Shaping a nanobody against an archaeal biotin carboxylation domain

A helical phenylalanine, with isoleucines and leucines nearby, gives this site its character: a nonpolar patch flanked by a strand and by loops bearing acidic and aromatic side chains. The target is a biotin carboxylation domain-containing protein from Archaea, and the binder is a nanobody. All structures here are computed, and the binding effects estimated from them have not been tested by experiment.

Target sequence: MTITQEEVKIRGHAIEVRINAENPWTLEPSPGRVWECIWPGGQGVRIDSHIHTGYDVPASFDSLLAKIIIWAPTRNGAIKKMIATLDEVILTGLDTLIPLHKKILNEEDFRNKEITIKYLEEHPKLITRGV

Starting nanobody: QVQLVESGGGVVQAGGSLRLSCAASGSDYRPLRAAWYRQAPGNVRRLVAAIVPYTGKINYEDSVRGRFTISRDNAENTVSLQMNSLKPEDTAIYYCNVRGIIISSLQEIDSWGQGTQVTVSS

This is the structural model for those sequences.
């Protein structure tokens, strides 16, 4: 089932991250054998993946391993649930961008949804309401 | 959506220099990484240089280390590749790649430019 942006407005917020086999700091591909692969579950957690324990990840620049999709009633709830879900992933034998995903999702602009100058330029009614 | 447009390619003599630029437009996003790849005829696309904006870490393919410099201008949302001491084996199509998370939609992107040709003649 594919959730559209309009459906998210009605029923909450969805967030998707991509798990690629690569070193989060050097950005080199991380081919190799998956030693352990345990995906978290729970309400509002969907994992689309073809890999499993024992899978041999090829040496390619486009080694997508999984998409993690989180749904929650609020934006901050979705972000927090994604961080918690990423913390529960057990994937060993290779490197992924999960540590970097967690750092970016914890940025103040994401967590608090602070209004930026660019955002206000796109939504001028926010500038004139009650300020 | 984030659209990437490369520029700065062309034909240059061996030992010369070129500066590639990659401009991003569309949705506001936070980059996981930005990179330049290249593809010579009959070969697979290979990483040339990458930068992790959050940490400032940079990685270069061994054959370009010391000759190429990747940089990113956060204010202009651009990624550049300064290529010095060019060799005929640097001849390839160069592609800009950005991975990031769109602030408004929370969607992760993996965006590629159309490529720009670099040809180094001896």

Numbering runs sequentially along each chain, not by an antibody scheme. Every change is made in the nanobody, and each step starts from the running best and is compared with it.

Step 1 makes S105T in CDR3, where the serine grazes target A14. Predicted affinity is essentially unchanged, so the starting design stays. Threonine also just brushes A14, suggesting that its extra methyl finds little to do.

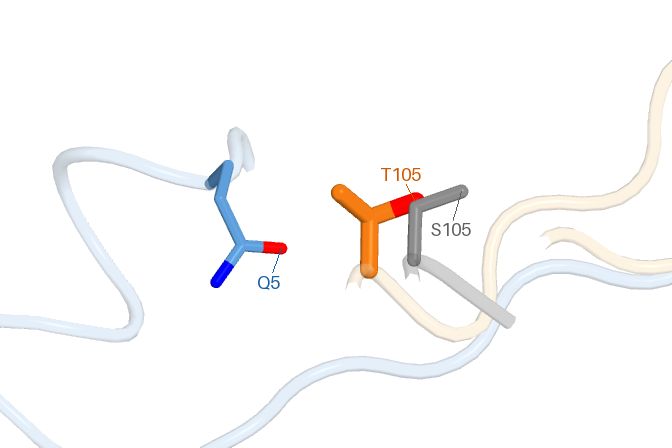
S105T near target Q5, with the old side chain in gray, the new one in orange and the target in blue. Throughout, dashed lines are the polar contacts of just the one model drawn; a bond that most other predictions lack is treated as absent in the text.

Step 2, R99L, replaces a CDR3 arginine that rests against target N20 and forms a salt bridge with target E22. The change is predicted to destabilize the complex severely and is dropped. No reliable pose emerges, but the lost charge pair is a likely cause.

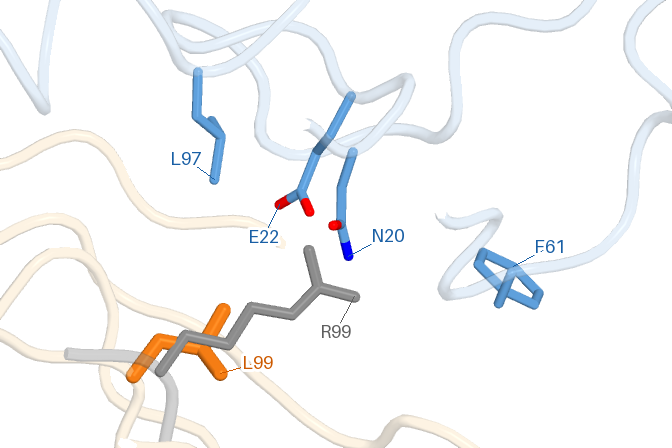
R99L with target N20, E22, F61 and L97.

Step 3 is E108D in CDR3. The glutamate pairs its backbone with that of target E16, lies against target V17 and R18, and hydrogen bonds to the R18 backbone and target H101. The change is expected to reduce affinity and is discarded. Its pose is uncertain; aspartate keeps the charge but may be too short for the same hydrogen bonds.

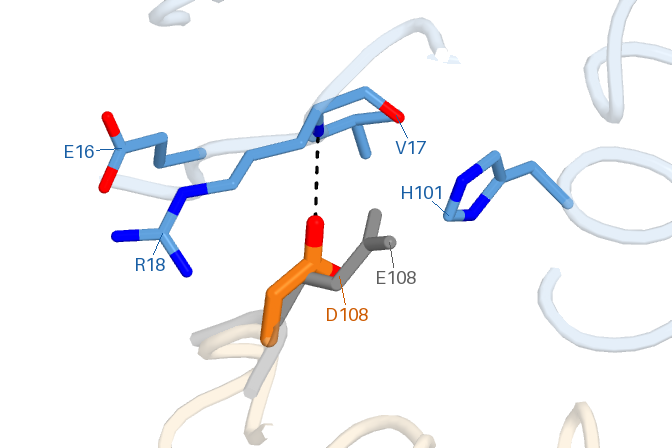
E108D with target E16, V17, R18 and H101.

Step 4, A34G, alters a CDR1 residue with no consistent target contact. The variant is less likely to bind, by the model, and alanine stays. Contacts offer no explanation, though glycine might loosen the nanobody's own fold.

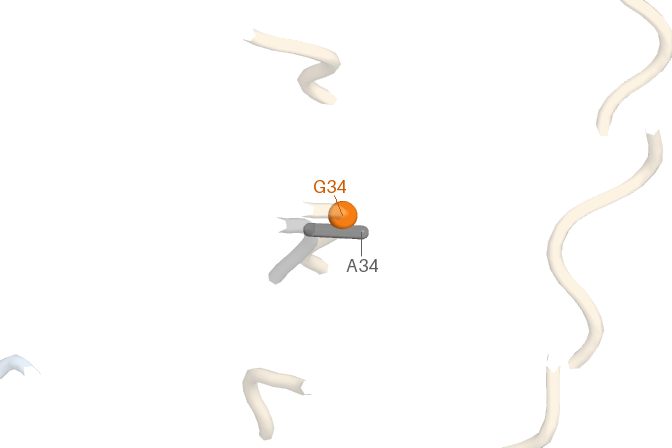
A34G, with no target residue near enough to show.

Step 5 makes I103W in CDR3, where isoleucine touches the target's helical phenylalanine, F110, and hydrogen bonds through its backbone to target R75. Predicted affinity falls, and the change is rejected. The model cannot place this variant reliably; the indole may be too bulky.

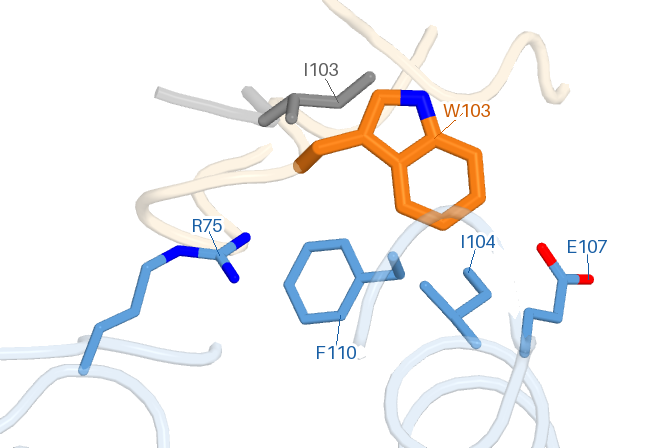
I103W with target R75, I104, E107 and F110.

Step 6, D28G, replaces a CDR1 aspartate that has no steady partner on the target. It is predicted to destabilize the complex and is not kept. No lost contact accounts for this, although added loop flexibility or the missing charge could.

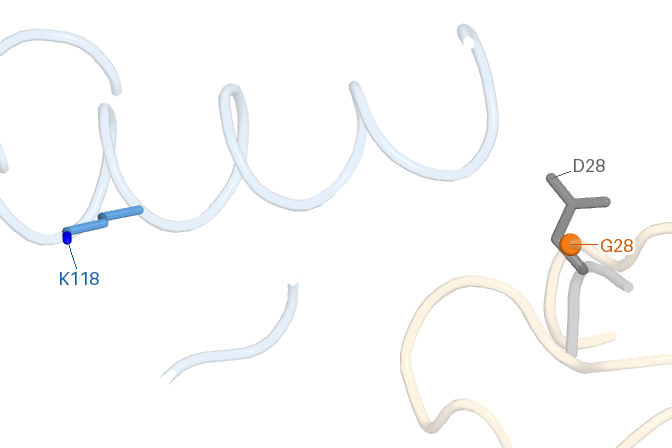
D28G with target K118.

Step 7 combines R99G+S104T in CDR3. The arginine contacts target N20 and E22, while the serine skims target R75. The pair is expected to reduce affinity sharply and is dropped. No dependable pose results. Losing the salt bridge would fit step 2, but the two changes cannot be separated here.

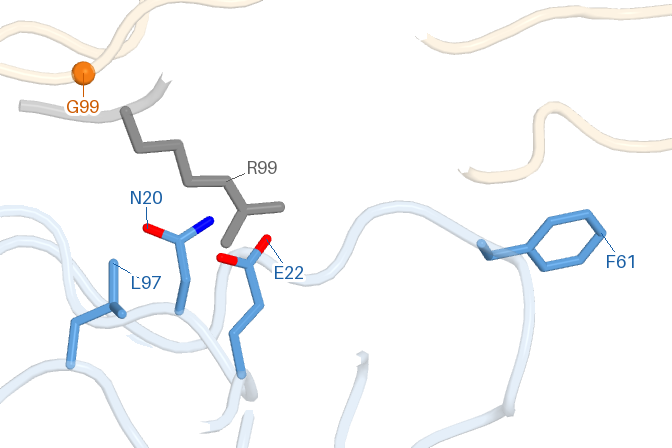
R99G with target N20, E22, F61 and L97.

Step 8 combines R30N+I103V. In CDR1, R30 lies against target I104, E107 and F110 and forms salt bridges with E107 and D109; in CDR3, I103 contacts target R75 and F110. The pair is expected to enhance affinity and becomes the running best. In a shifted pose, N30 hydrogen bonds to the backbone of target I104 and still touches I104 and F110. V103 keeps the isoleucine's contacts and adds target K113, while nanobody Y54 gains a hydrogen bond to target E107. Smaller side chains may let the loops settle better against the helices, though neither change can be credited alone.

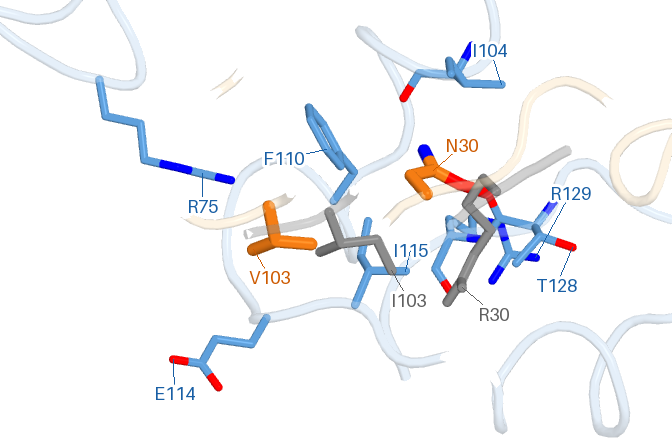
R30N+I103V with target residues including R75, I104, F110 and I115.

Step 9 is L106A in CDR3. The leucine nestles among target I15, R75, I79 and F110, and its backbone pairs with target E16. The variant is far less likely to bind, by the model, so leucine stays. The pose is unresolved, but alanine probably leaves a largely nonpolar pocket unfilled.

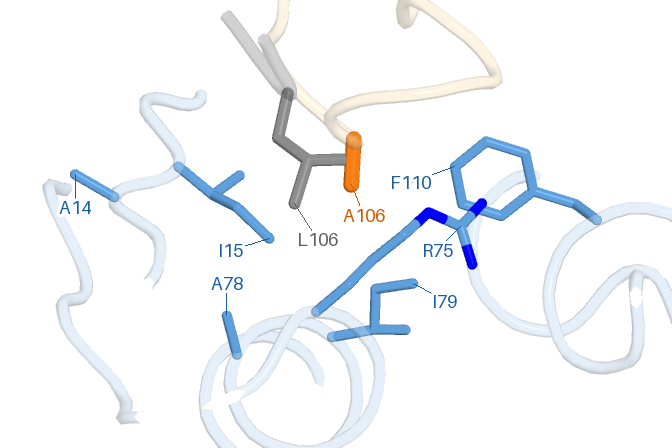
L106A with target A14, I15, R75, A78, I79 and F110.

Step 10, N30D, replaces the asparagine that touches target F110 and hydrogen bonds to the target's I104 backbone. Predicted stability is about level, and N30 is retained. The pose shifts: aspartate keeps F110 and trades the I104 contacts for a salt bridge with target K113. Other contacts come and go, and the gains and losses plausibly cancel.

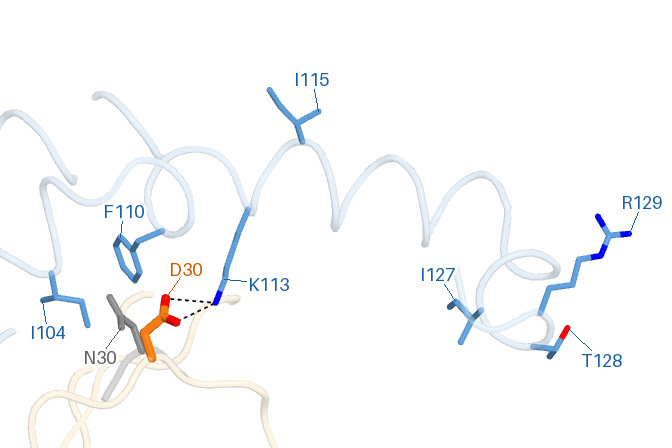
N30D with target residues including I104, F110, K113 and I115.

Step 11 makes V52A in CDR2, where valine sits against target L27 and L100. The change is predicted to stabilize the complex greatly and is carried forward. Alanine touches both leucines in a shifted pose. Nanobody T55 now reaches target L100 and nanobody K57 reaches target W25, although some contacts lapse, including the Y54 hydrogen bond. A smaller side chain may allow CDR2 to seat more comfortably.

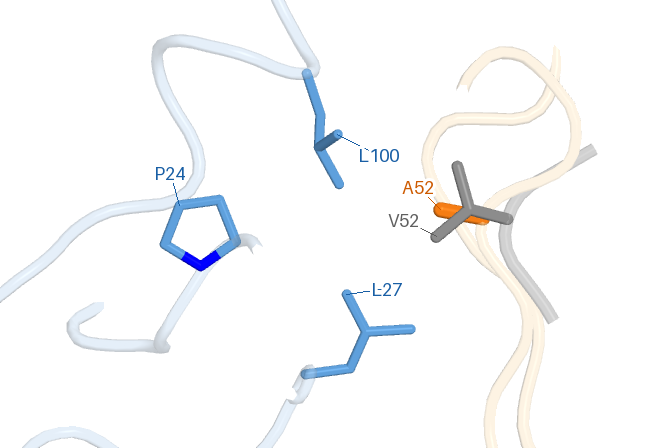
V52A with target P24, L27 and L100.

Step 12, K57V, replaces the CDR2 lysine that leans on target W25. It is expected to enhance affinity and joins the running best. Valine touches both W25 and target L27, suggesting that a compact nonpolar group suits this patch better than a long, charged one.

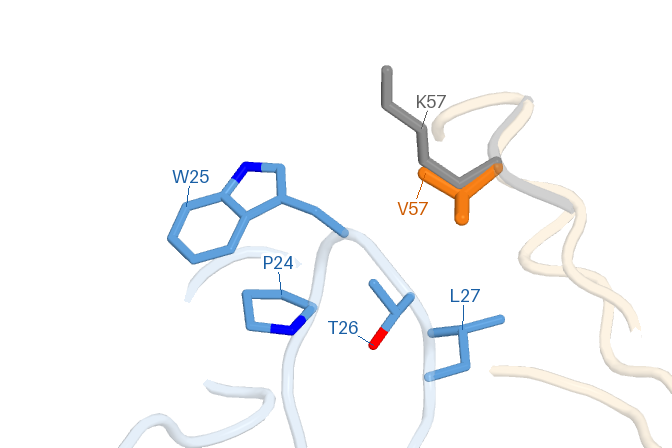
K57V with target P24, W25, T26 and L27.

Step 13 tries L106A on this newer design, where the leucine still sits among target I15, R75, I79 and F110. Predicted affinity drops steeply, and the change is discarded. Again no trustworthy pose appears, so the CDR2 changes seem unable to compensate for an emptied pocket.

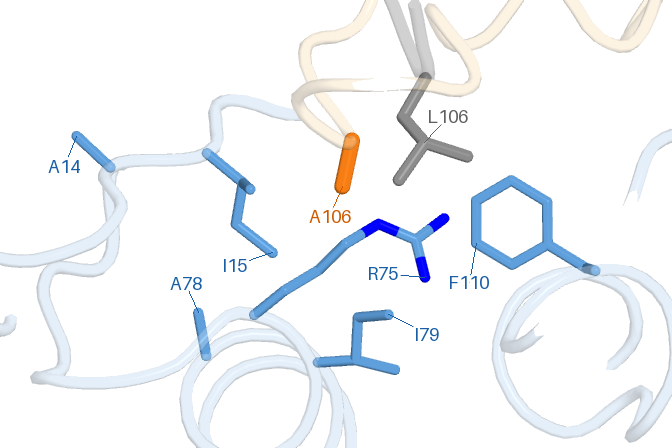
L106A among target A14, I15, R75, A78, I79 and F110.

Step 14, V57L, lengthens the side chain touching target W25 and L27. The variant is about as likely to bind, by the model, and valine stays. Leucine keeps W25 but loses L27, so that particular contact probably does not explain the gain in step 12; nonpolar character may matter more.

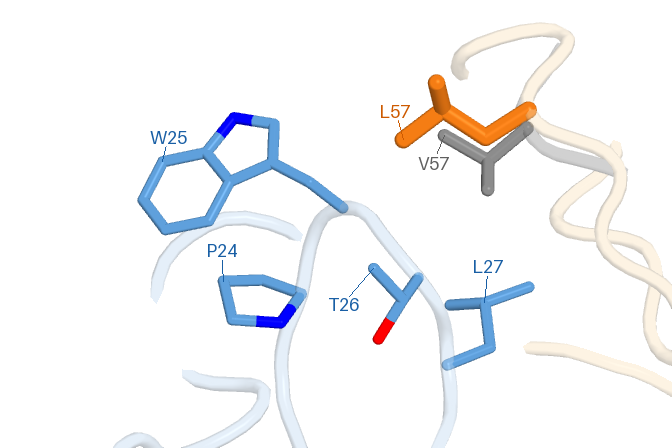
V57L with target P24, W25, T26 and L27.

Step 15 returns to S105T, with the serine still at the fringe of target A14. Expected affinity hardly moves, and serine is retained. Threonine makes the same glancing contact, consistent with a peripheral position.

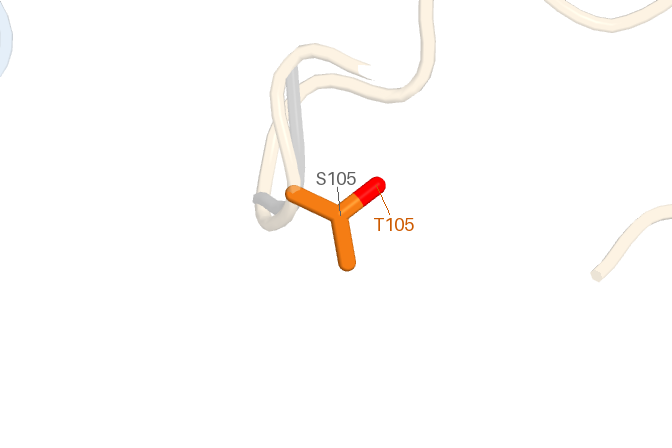
S105T, with no target residue close enough to draw.

Step 16 makes T55S in CDR2, where threonine rests on target L100 and K103. The change is predicted to destabilize the complex greatly and is rejected. The new contacts are uncertain. Since serine keeps the hydroxyl, the missing methyl probably matters, for packing or for loop shape.

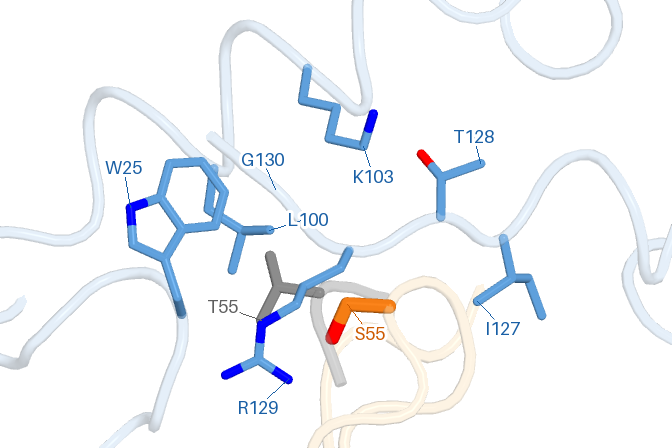
T55S with target residues including W25, L100 and K103.

Step 17, A52P, replaces the alanine beside target L27. The variant is much less likely to bind, by the model, and alanine remains. No clear pose is found. Proline restricts the backbone and removes an amide hydrogen, either of which could distort CDR2.

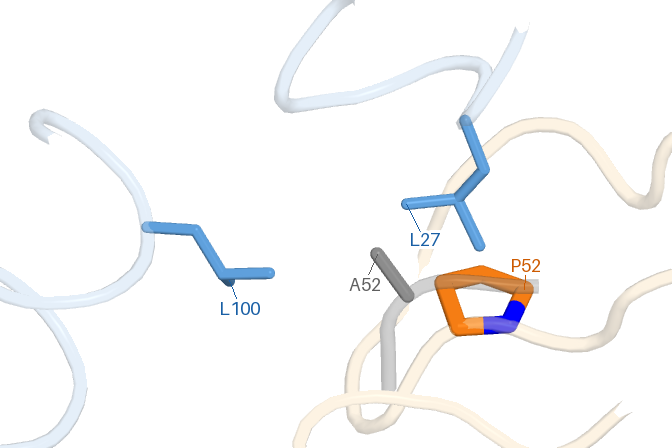
A52P with target L27 and L100.

Step 18, E108L, replaces the glutamate that lies along target E16, V17 and R18 and hydrogen bonds to target H101. It is expected to reduce affinity drastically and is dropped. The model gives no firm placement, but leucine cannot make side-chain hydrogen bonds. Together with step 3, this suggests that both polarity and reach count.

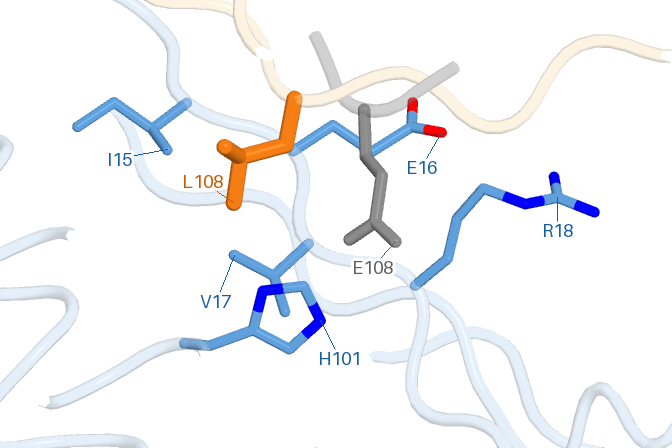
E108L with target I15, E16, V17, R18 and H101.

The overall best design comes from step 12 and carries R30N+V52A+K57V+I103V. It is predicted to bind far better than the starting nanobody, with a confidently modelled interface.

Final nanobody: QVQLVESGGGVVQAGGSLRLSCAASGSDYNPLRAAWYRQAPGNVRRLVAAIAPYTGVINYEDSVRGRFTISRDNAENTVSLQMNSLKPEDTAIYYCNVRGIIVSSLQEIDSWGQGTQVTVSS

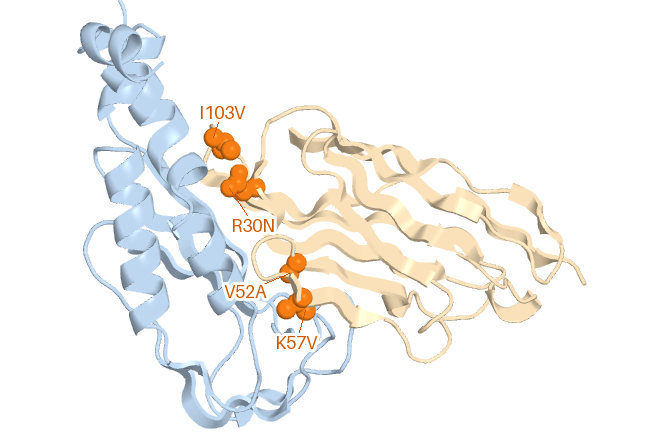
The whole final complex, with the target in pale blue, the nanobody in pale orange and the side chains that differ from the start as orange spheres.

Against this target, the predictions favor a CDR3 with distinct anchors: leucine at 106 to fill the pocket of target I15, I79 and F110, glutamate at 108 to reach the target's R18 backbone and H101, and arginine at 99 to pair with target E22. In CDR2 they favor a small alanine at 52 beside target L27, threonine at 55 against target L100 and K103, and a nonpolar valine or leucine at 57 on target W25. Near target F110, they favor asparagine or aspartate at nanobody position 30 together with valine at 103, while 105 accepts serine or threonine.

The predictions argue against shortening the nanobody's anchors or making the charged ones nonpolar. They also disfavor tryptophan at 103, serine at 55, proline at 52, and glycine at 28 or 34.